Engineer: What surface of the target does this nanobody cover?

Analyst: It covers a patch of strands, neighbouring loops and helical residues on interleukin-1 family member 10 from muroid rodents. All structures and binding outcomes here are computed predictions rather than measurements.

Engineer: The target sequence is: MCSLPMARYYIIKDAHQKALYTRNGQLLLGDPDSDNYSPEKVCILPNRGLDRSKVPIFLGMQGGSCCLACVKTREGPLLQLEDVNIEDLYKGGEQTTRFTFFQRSLGSAFRLEAAACPGWFLCGPAEPQQPVQLTKESEPSTHTEFYFEMSR

The starting nanobody is: EVQVVESGGGLVQPGGSLRLSCAASGFSFSSNNVLLGWYRQAPGNQHERVAIILRYGITNYPDSVKGRFTISRDNAKNTGYLQMNSLKSEDTAVYYCATFVTSGLKPPAEYWGQGTQVTVSS

The two are predicted to dock like this:
Amino acid sequence: MCSLPMARYYIIKDAHQKALYTRNGQLLLGDPDSDNYSPEKVCILPNRGLDRSKVPIFLGMQGGSCCLACVKTREGPLLQLEDVNIEDLYKGGEQTTRFTFFQRSLGSAFRLEAAACPGWFLCGPAEPQQPVQLTKESEPSTHTEFYFEMSR
Amino acid sequence: EVQVVESGGGLVQPGGSLRLSCAASGFSFSSNNVLLGWYRQAPGNQHERVAIILRYGITNYPDSVKGRFTISRDNAKNTGYLQMNSLKSEDTAVYYCATFVTSGLKPPAEYWGQGTQVTVSS
């Protein structure tokens, strides 16, 4: 667990009540009632080096011991979990952008935009039990809408 | 010195198979977050990614090779592989291994091999 007092923990769900969880280094969406798994308690800390009005955040898994990252490749960005402690990201400095997502409000939901690749958003998979992905969308959809439920 | 070296290319008839290898040195697949990709380029064309494999085994393929090509990795040997089956003349290209390496908060690094020629011809 991250020891910083500013850390907040959320269960993050899509529009169909499927919760984010991790398995074998992957970030997935699951139905807790049918899959016999524990939802991820996502550790969230702000990126203090960026404009607060954009709500720039880091998303830590497994108590903040690994973090969600957007890595640019020649054929577009890829989403991955990297073994970086979220407290080290919170200290700031160079190379924090690939771990930063802008929490964009949309009614009672949020979209998570990758700071490293503007215009790309966290997206639930079209097929069940596939990893969460990034998508280039011009319009909001239920696959890019997430709900943050505070947890402790 | 960081090196990425492909091997296993050659001439093969349509319908045949080849297995490419990608040997990396100067960094460890086990101690870094390494994304390994295979790319190809035919004359007059842009680079095309034909396979990628993430640290924990997640793979992705374009429709043009899905079901025929299989990427794999052996982290202990610091080596990646591309098994190419049911080869077609349009698979003729120079094949490149690329690694995308991240470690902590260091800048990401991208290492490419020099390429290996694959020719599919009767």
């Amino acid at each position: 667990m991250c020891s910083l007092p500013m850390a907040r923990y959320y269960i993050i769900k899509d529009a169909h009540q499927k919760a984010l969880y991790t398995r074998n280094g992957q970030l997935l969406l699951g139905d807790p009632d049918s899959d016999n798994y524990s939802p991820e308690k996502v550790c969230i800390l702000p990126n203090r080096g960026l404009d607060r009005s954009k709500v720039p955040i880091f998303l830590g898994m497994q108590g903040g011991s690994c973090c969600l990252a957007c890595v640019k490749t020649r054929e577009g960005p890829l989403l991955q979990l990297e073994d970086v402690n979220i407290e080290d990201l919170y200290k700031g400095g160079e190379q924090t952008t690939r771990f930063t997502f802008f929490q964009r409000s949309l009614g009672s939901a949020f979209r998570l935009e990758a700071a490293a690749c503007p215009g790309w958003f966290l997206c639930g998979p079209a097929e069940p039990q596939q990893p969460v992905q990034l998508t280039k969308e011009s319009e909001p959809s239920t696959h890019t809408e997430f709900y943050f439920e505070m947890s402790r | 010195e960081v090196q990425v070296v492909e091997s296993g290319g050659g001439l093969v008839q349509p319908g045949g198979s080849l297995r490419l290898s990608c040997a990396a040195s100067g960094f460890s697949f086990s101690s870094n977050n390494v994304l390994l990709g295979w790319y190809r380029q035919a004359p007059g064309n842009q680079h095309e990614r034909v396979a990628i494999i993430l640290r924990y085994g997640i793979t992705n393929y374009p429709d043009s090779v899905k079901g025929r090509f299989t990427i794999s990795r052996d982290n202990a040997k610091n080596t990646g592989y591309l098994q190419m089956n049911s080869l077609k003349s349009e698979d003729t290209a120079v094949y490149y291994c690329a690694t995308f390496v991240t470690s902590g908060l260091k800048p990401p690094a991208e290492y490419w091999g020099q390429g290996t020629q694959v020719t599919v011809s009767s």

Numbering runs sequentially along each chain, without an antibody scheme. What does the binder mutation T102V do?

Analyst: T102, in CDR3, hydrogen-bonds to target E82 and rests against both E82 and R98. With valine, the design scores far below the start, which remains the working design. No reliable pose emerges. Valine has nearly threonine's shape but lacks its hydroxyl, suggesting that this group matters.

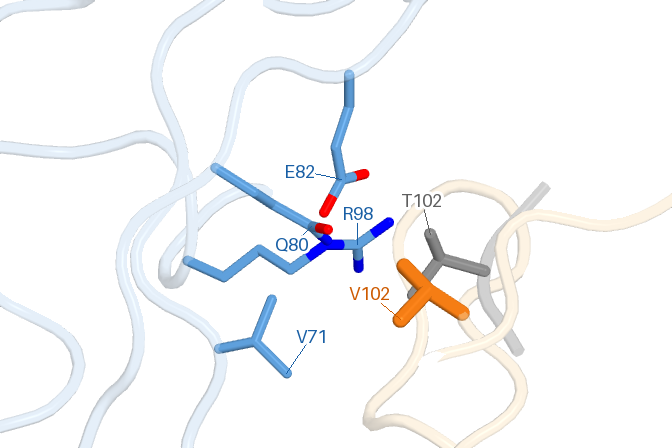
T102V is shown near target V71, Q80, E82 and R98, with the old side chain gray, the new one orange and target residues blue. Dashes in these pictures mark polar contacts in a single prediction; a bond that most other predictions lack is treated as absent in the text.

Engineer: What about L54Y in CDR2?

Analyst: L54 only grazes target L79 and Q80. Predicted affinity is far higher with tyrosine, and this becomes the working design. Y54 lies against target Q26. Binder L35 and F100 gain contact with target L78, and binder H47 replaces R49 in packing against target E75. The larger ring probably reaches a surface that leucine misses, helping the binder settle.

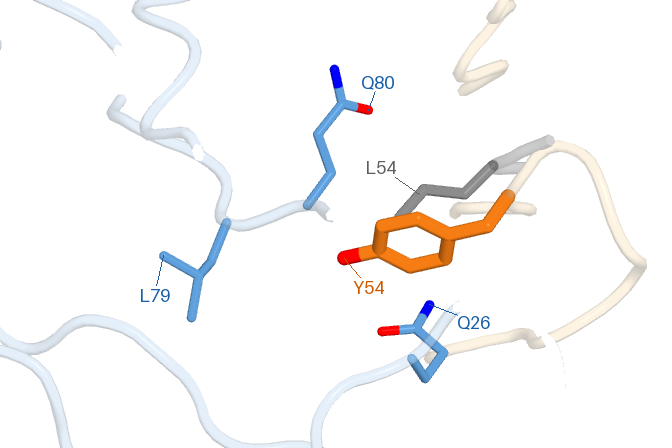
L54Y is shown with target Q26, L79 and Q80.

Engineer: With Y54 in place, how does T102N fare?

Analyst: Here T102 simply rests against target E82. The design ranks far lower, so threonine stays. The binder cannot be placed with confidence. Asparagine is polar too, but its longer amide may fit poorly where a compact, branched side chain sat.

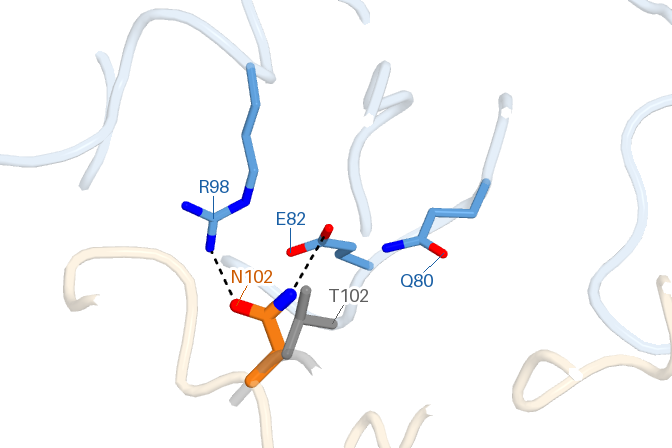
T102N is shown with target Q80, E82 and R98.

Engineer: And L35N together with R55K?

Analyst: L35 in CDR1 touches target L78, while R55 in CDR2 forms a salt bridge with target D83. Predicted binding is improved, and both mutations enter the working design. N35 hydrogen-bonds to target Q80, whereas K55 has no consistent partner. Binder P108 gains contact with target V71, and Y54 loses target Q26. The amide may suit its polar neighbour, but neither mutation can be credited separately.

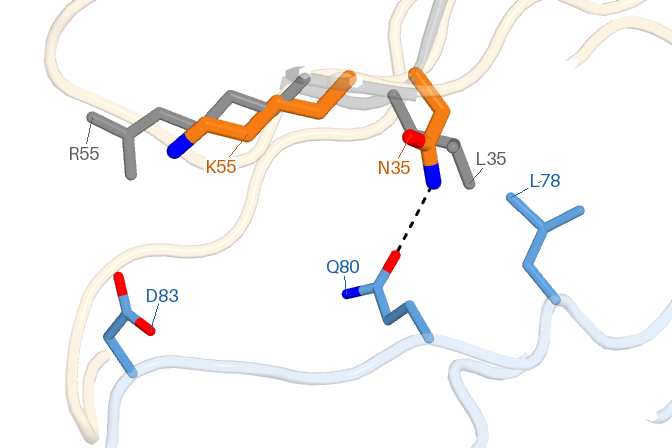
L35N and R55K are shown with target L78, Q80 and D83.

Engineer: What does T102N do in this background?

Analyst: T102 now hydrogen-bonds to target Q80 while touching E82. The asparagine design scores far below the working design and is dropped. It has no dependable pose, and the changes at 35 and 55 apparently make this site no more accommodating.

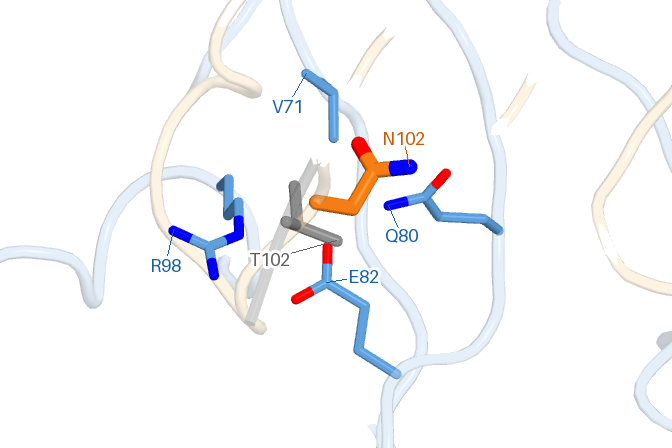
T102N is laid onto the earlier pose beside target V71, Q80, E82 and R98.

Engineer: How about F100Y with T102Y, both in CDR3?

Analyst: F100 sits against target T73 and L78, and T102 engages target Q80 and E82. Predicted affinity is much lower, so neither is kept. There is no trustworthy pose to inspect. A ring at 102 could crowd the target strand, though the added hydroxyl at 100 could also contribute.

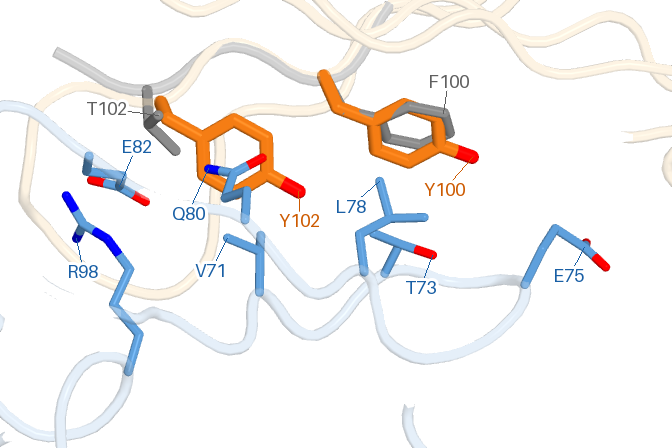
F100Y and T102Y are laid onto the earlier pose near target T73, L78, Q80 and E82.

Engineer: What happens with N35D and Y56R?

Analyst: N35 bonds to target Q80, and Y56 in CDR2 covers the target loop at N24 and G25. This pair ranks far lower and is set aside. Its placement is uncertain. Either new charge might be costly to shield from water, and arginine also gives up the aromatic face that lay on the loop.

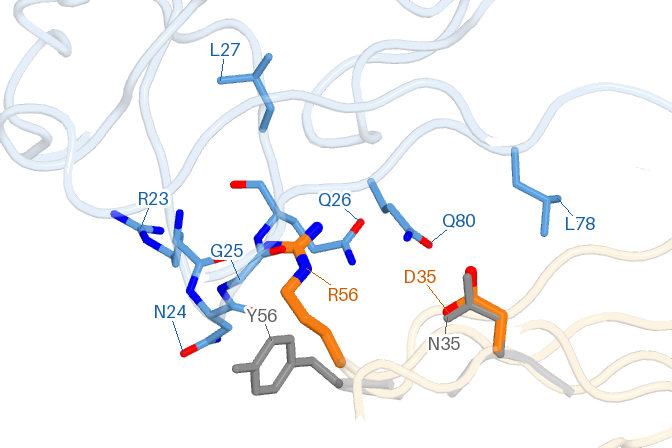
N35D and Y56R are laid onto the earlier pose near target N24, G25, L78 and Q80.

Engineer: And N35G alone?

Analyst: That removes the side chain bonded to target Q80. Predicted binding is essentially unchanged, and the working design keeps N35. Glycine makes no lasting target contact, and binder T102 also loses its bond to Q80. Those hydrogen bonds therefore seem dispensable, which cautions against crediting the earlier paired gain to the N35 bond.

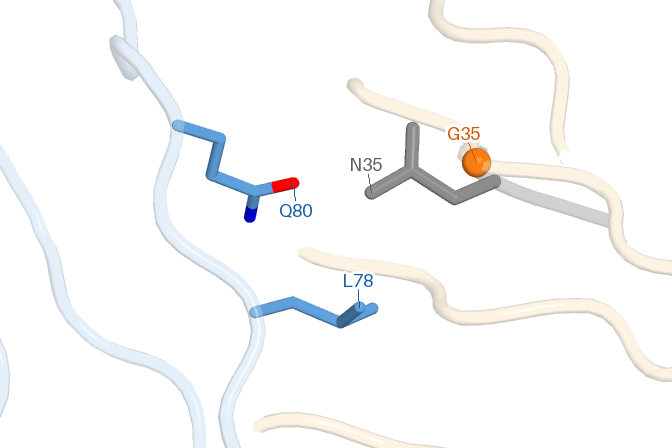
N35G is shown with target L78 and Q80.

Engineer: What about P107D plus E110D?

Analyst: In CDR3, P107 touches target Q95. E110 lies against target T73, hydrogen-bonds to the backbone of R74 and pairs with its charge. Predicted binding is sharply reduced, and both original residues stay. No convincing pose results. Losing proline may loosen the loop, while the shorter aspartate at 110 may not reach its partners.

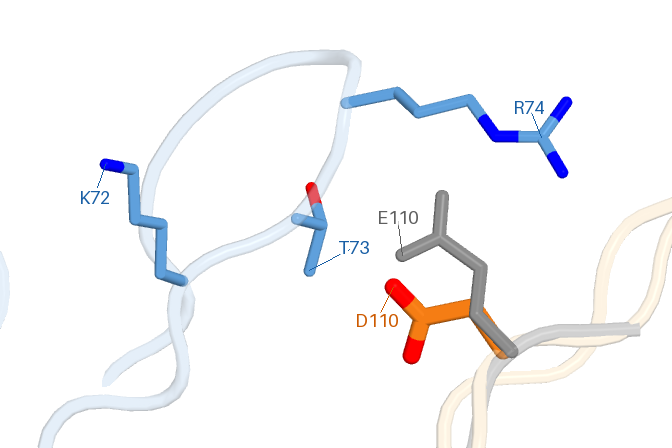
E110D is laid onto the earlier pose beside target K72, T73 and R74.

Engineer: How does Y56R do when paired with P108A?

Analyst: Y56 covers target N24 and G25, and P108 in CDR3 nestles against target V71 and R98. The result scores far below the working design, which stands. Its binding geometry is unresolved. Both mutations remove rings that plausibly supply close packing, but Y56R never appears alone, so its share is unknown.

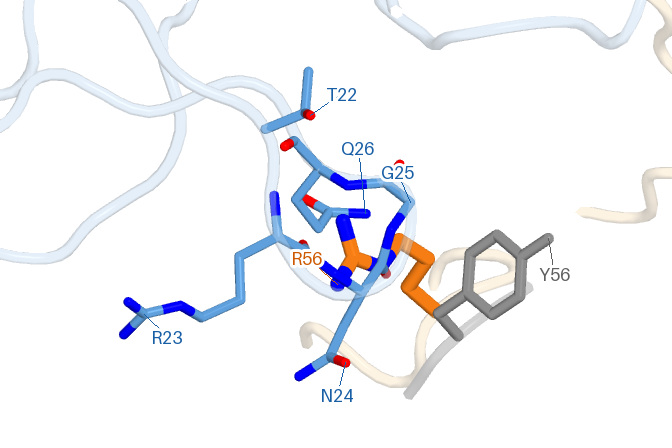
Y56R is laid onto the earlier pose near target N24, G25 and Q26.

Engineer: What does I58G do in CDR2?

Analyst: I58 leans on target Q26. The glycine design ranks higher and becomes the working design. G58 makes a backbone-to-backbone hydrogen bond with target N24, and binder T59 gains a backbone hydrogen bond to target Q26. Y54 regains Q26 and Y56 reaches target D83, although T102 loses its bond to target Q80. Removing the branched side chain probably lets the CDR2 backbone approach more closely.

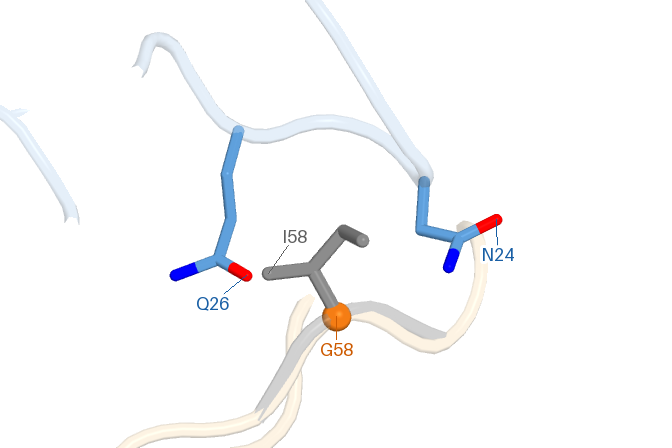
I58G is shown with target N24 and Q26, the old binder laid onto the new pose.

Engineer: And N33L in CDR1?

Analyst: N33 contacts target E82 and D83 and hydrogen-bonds to the D83 backbone. Leucine gives a much lower predicted affinity, so N33 stays. No pose is well supported. Leucine's side chain cannot make that bond and would put a greasy group beside acidic residues, a likely mismatch.

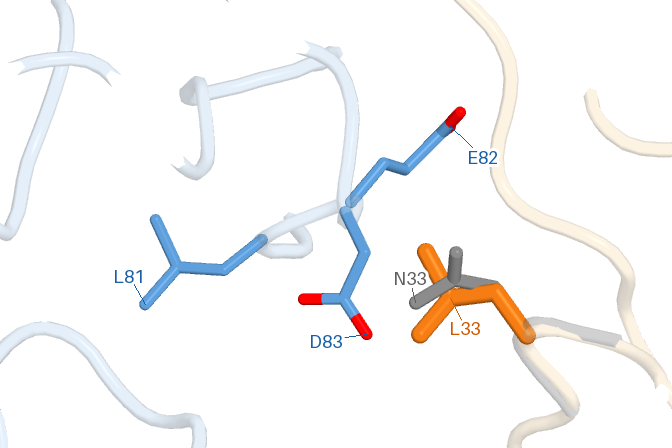
N33L is laid onto the earlier pose beside target L81, E82 and D83.

Engineer: How does G104E compare?

Analyst: G104 in CDR3 makes a backbone hydrogen bond to target R98. The design ranks far lower and is not carried forward. E104 keeps the bond, but neighbouring L105 loses contact with target D88. A side chain here may strain the turn, or its charge may be unwelcome near the target's acidic residues.

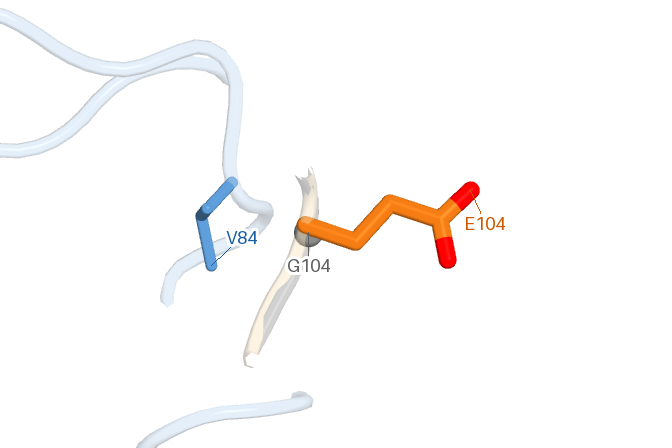
G104E is shown with target V84.

Engineer: What about F100Q?

Analyst: The F100 ring lies on target T73 and L78. Predicted binding is greatly reduced, and phenylalanine is retained. Glutamine touches the same residues, and binder T102 even gains contacts with target Q80 and R98. However, binder H47, Y54 and Y56 lose their packing against target E75, Q26 and D83, respectively. A flexible amide probably covers L78 less well than an aromatic ring, and the binder may shift as a result.

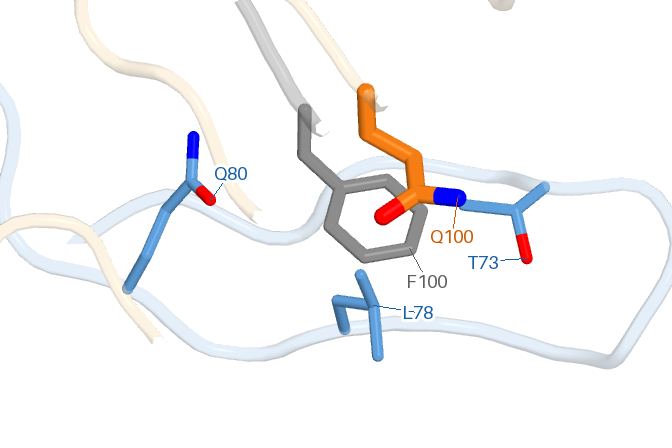
F100Q is shown with target T73, L78 and Q80.

Engineer: What happens with K106Y?

Analyst: K106 in CDR3 has a backbone hydrogen bond to target R98. Tyrosine scores far below lysine, which stays. The variant has no reliable pose, and a backbone contact alone does not explain such a loss.

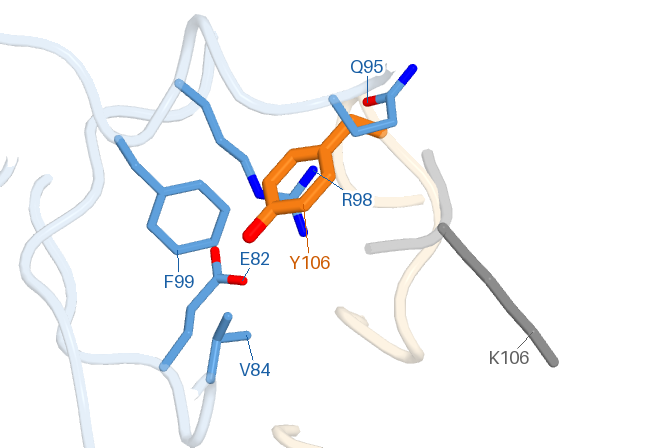
K106Y is laid onto the earlier pose near target V84, Q95, R98 and F99.

Engineer: And N33L combined with Y54L?

Analyst: N33 engages target E82 and D83, while Y54 rests on target Q26. Predicted affinity is far lower, leaving the working design as it is. The new contacts cannot be assigned confidently. Both mutations probably contribute, since leucine ranks far lower at each position in the separate comparisons.

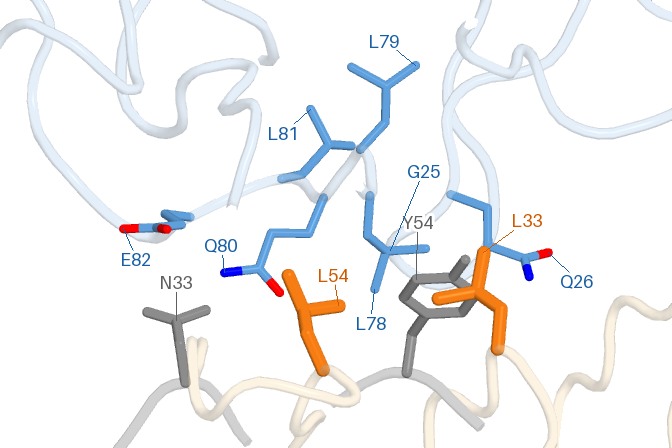
N33L and Y54L are shown with target Q26, L79, Q80 and E82.

Engineer: How does T102Y with L105Y fare?

Analyst: T102 hydrogen-bonds to target E82, and L105 in CDR3 tucks against target V84, D88 and F99. This design ranks far below the working design, and neither mutation is adopted. It yields no credible pose. The bulky rings may overfill their sites, though their effects cannot be separated.

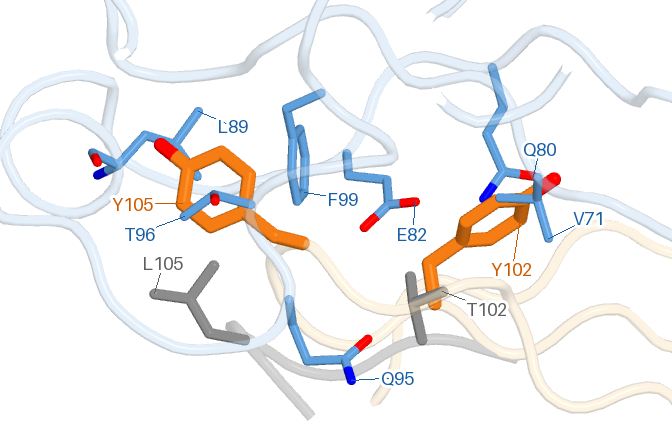
T102Y and L105Y are laid onto the earlier pose near target Q80, E82, L89 and F99.

Engineer: Which design is best overall?

Analyst: The one carrying L35N, L54Y, R55K and I58G scores far above the start and has a confidently predicted interface. In it, K55 does form a salt bridge with target D83. Its sequence is: EVQVVESGGGLVQPGGSLRLSCAASGFSFSSNNVNLGWYRQAPGNQHERVAIIYKYGGTNYPDSVKGRFTISRDNAKNTGYLQMNSLKSEDTAVYYCATFVTSGLKPPAEYWGQGTQVTVSS

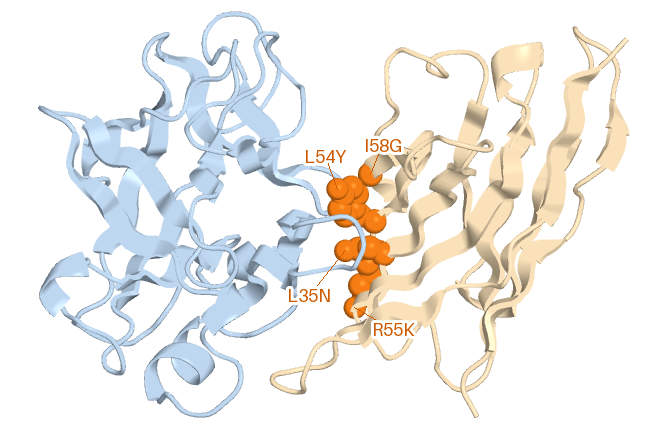
The final complex is shown with the target pale blue, the binder pale orange and side chains that differ from the start as orange spheres.

Engineer: So what does this target want from a binder?

Analyst: In CDR2, the predictions favor tyrosine at 54 against target Q26 and glycine at 58, whose backbone meets target N24. In CDR1, they favor a hydrogen-bonding asparagine at 33 beside target E82 and D83, while 35 accepts asparagine or glycine. In CDR3, they favor a hydrophobic ring at 100 over target L78, a compact hydroxyl-bearing threonine at 102 beside target E82, and glycine at 104 and lysine at 106 along target R98. Binder Y56, L105, P107, P108 and E110 also look worth keeping, though that evidence comes only from paired mutations.

The predictions disfavor leucine at 33 or 54, glutamine at 100, valine or asparagine at 102, glutamate at 104 and tyrosine at 106. Above all, they favor preserving CDR3, since every design that alters it ranks far lower.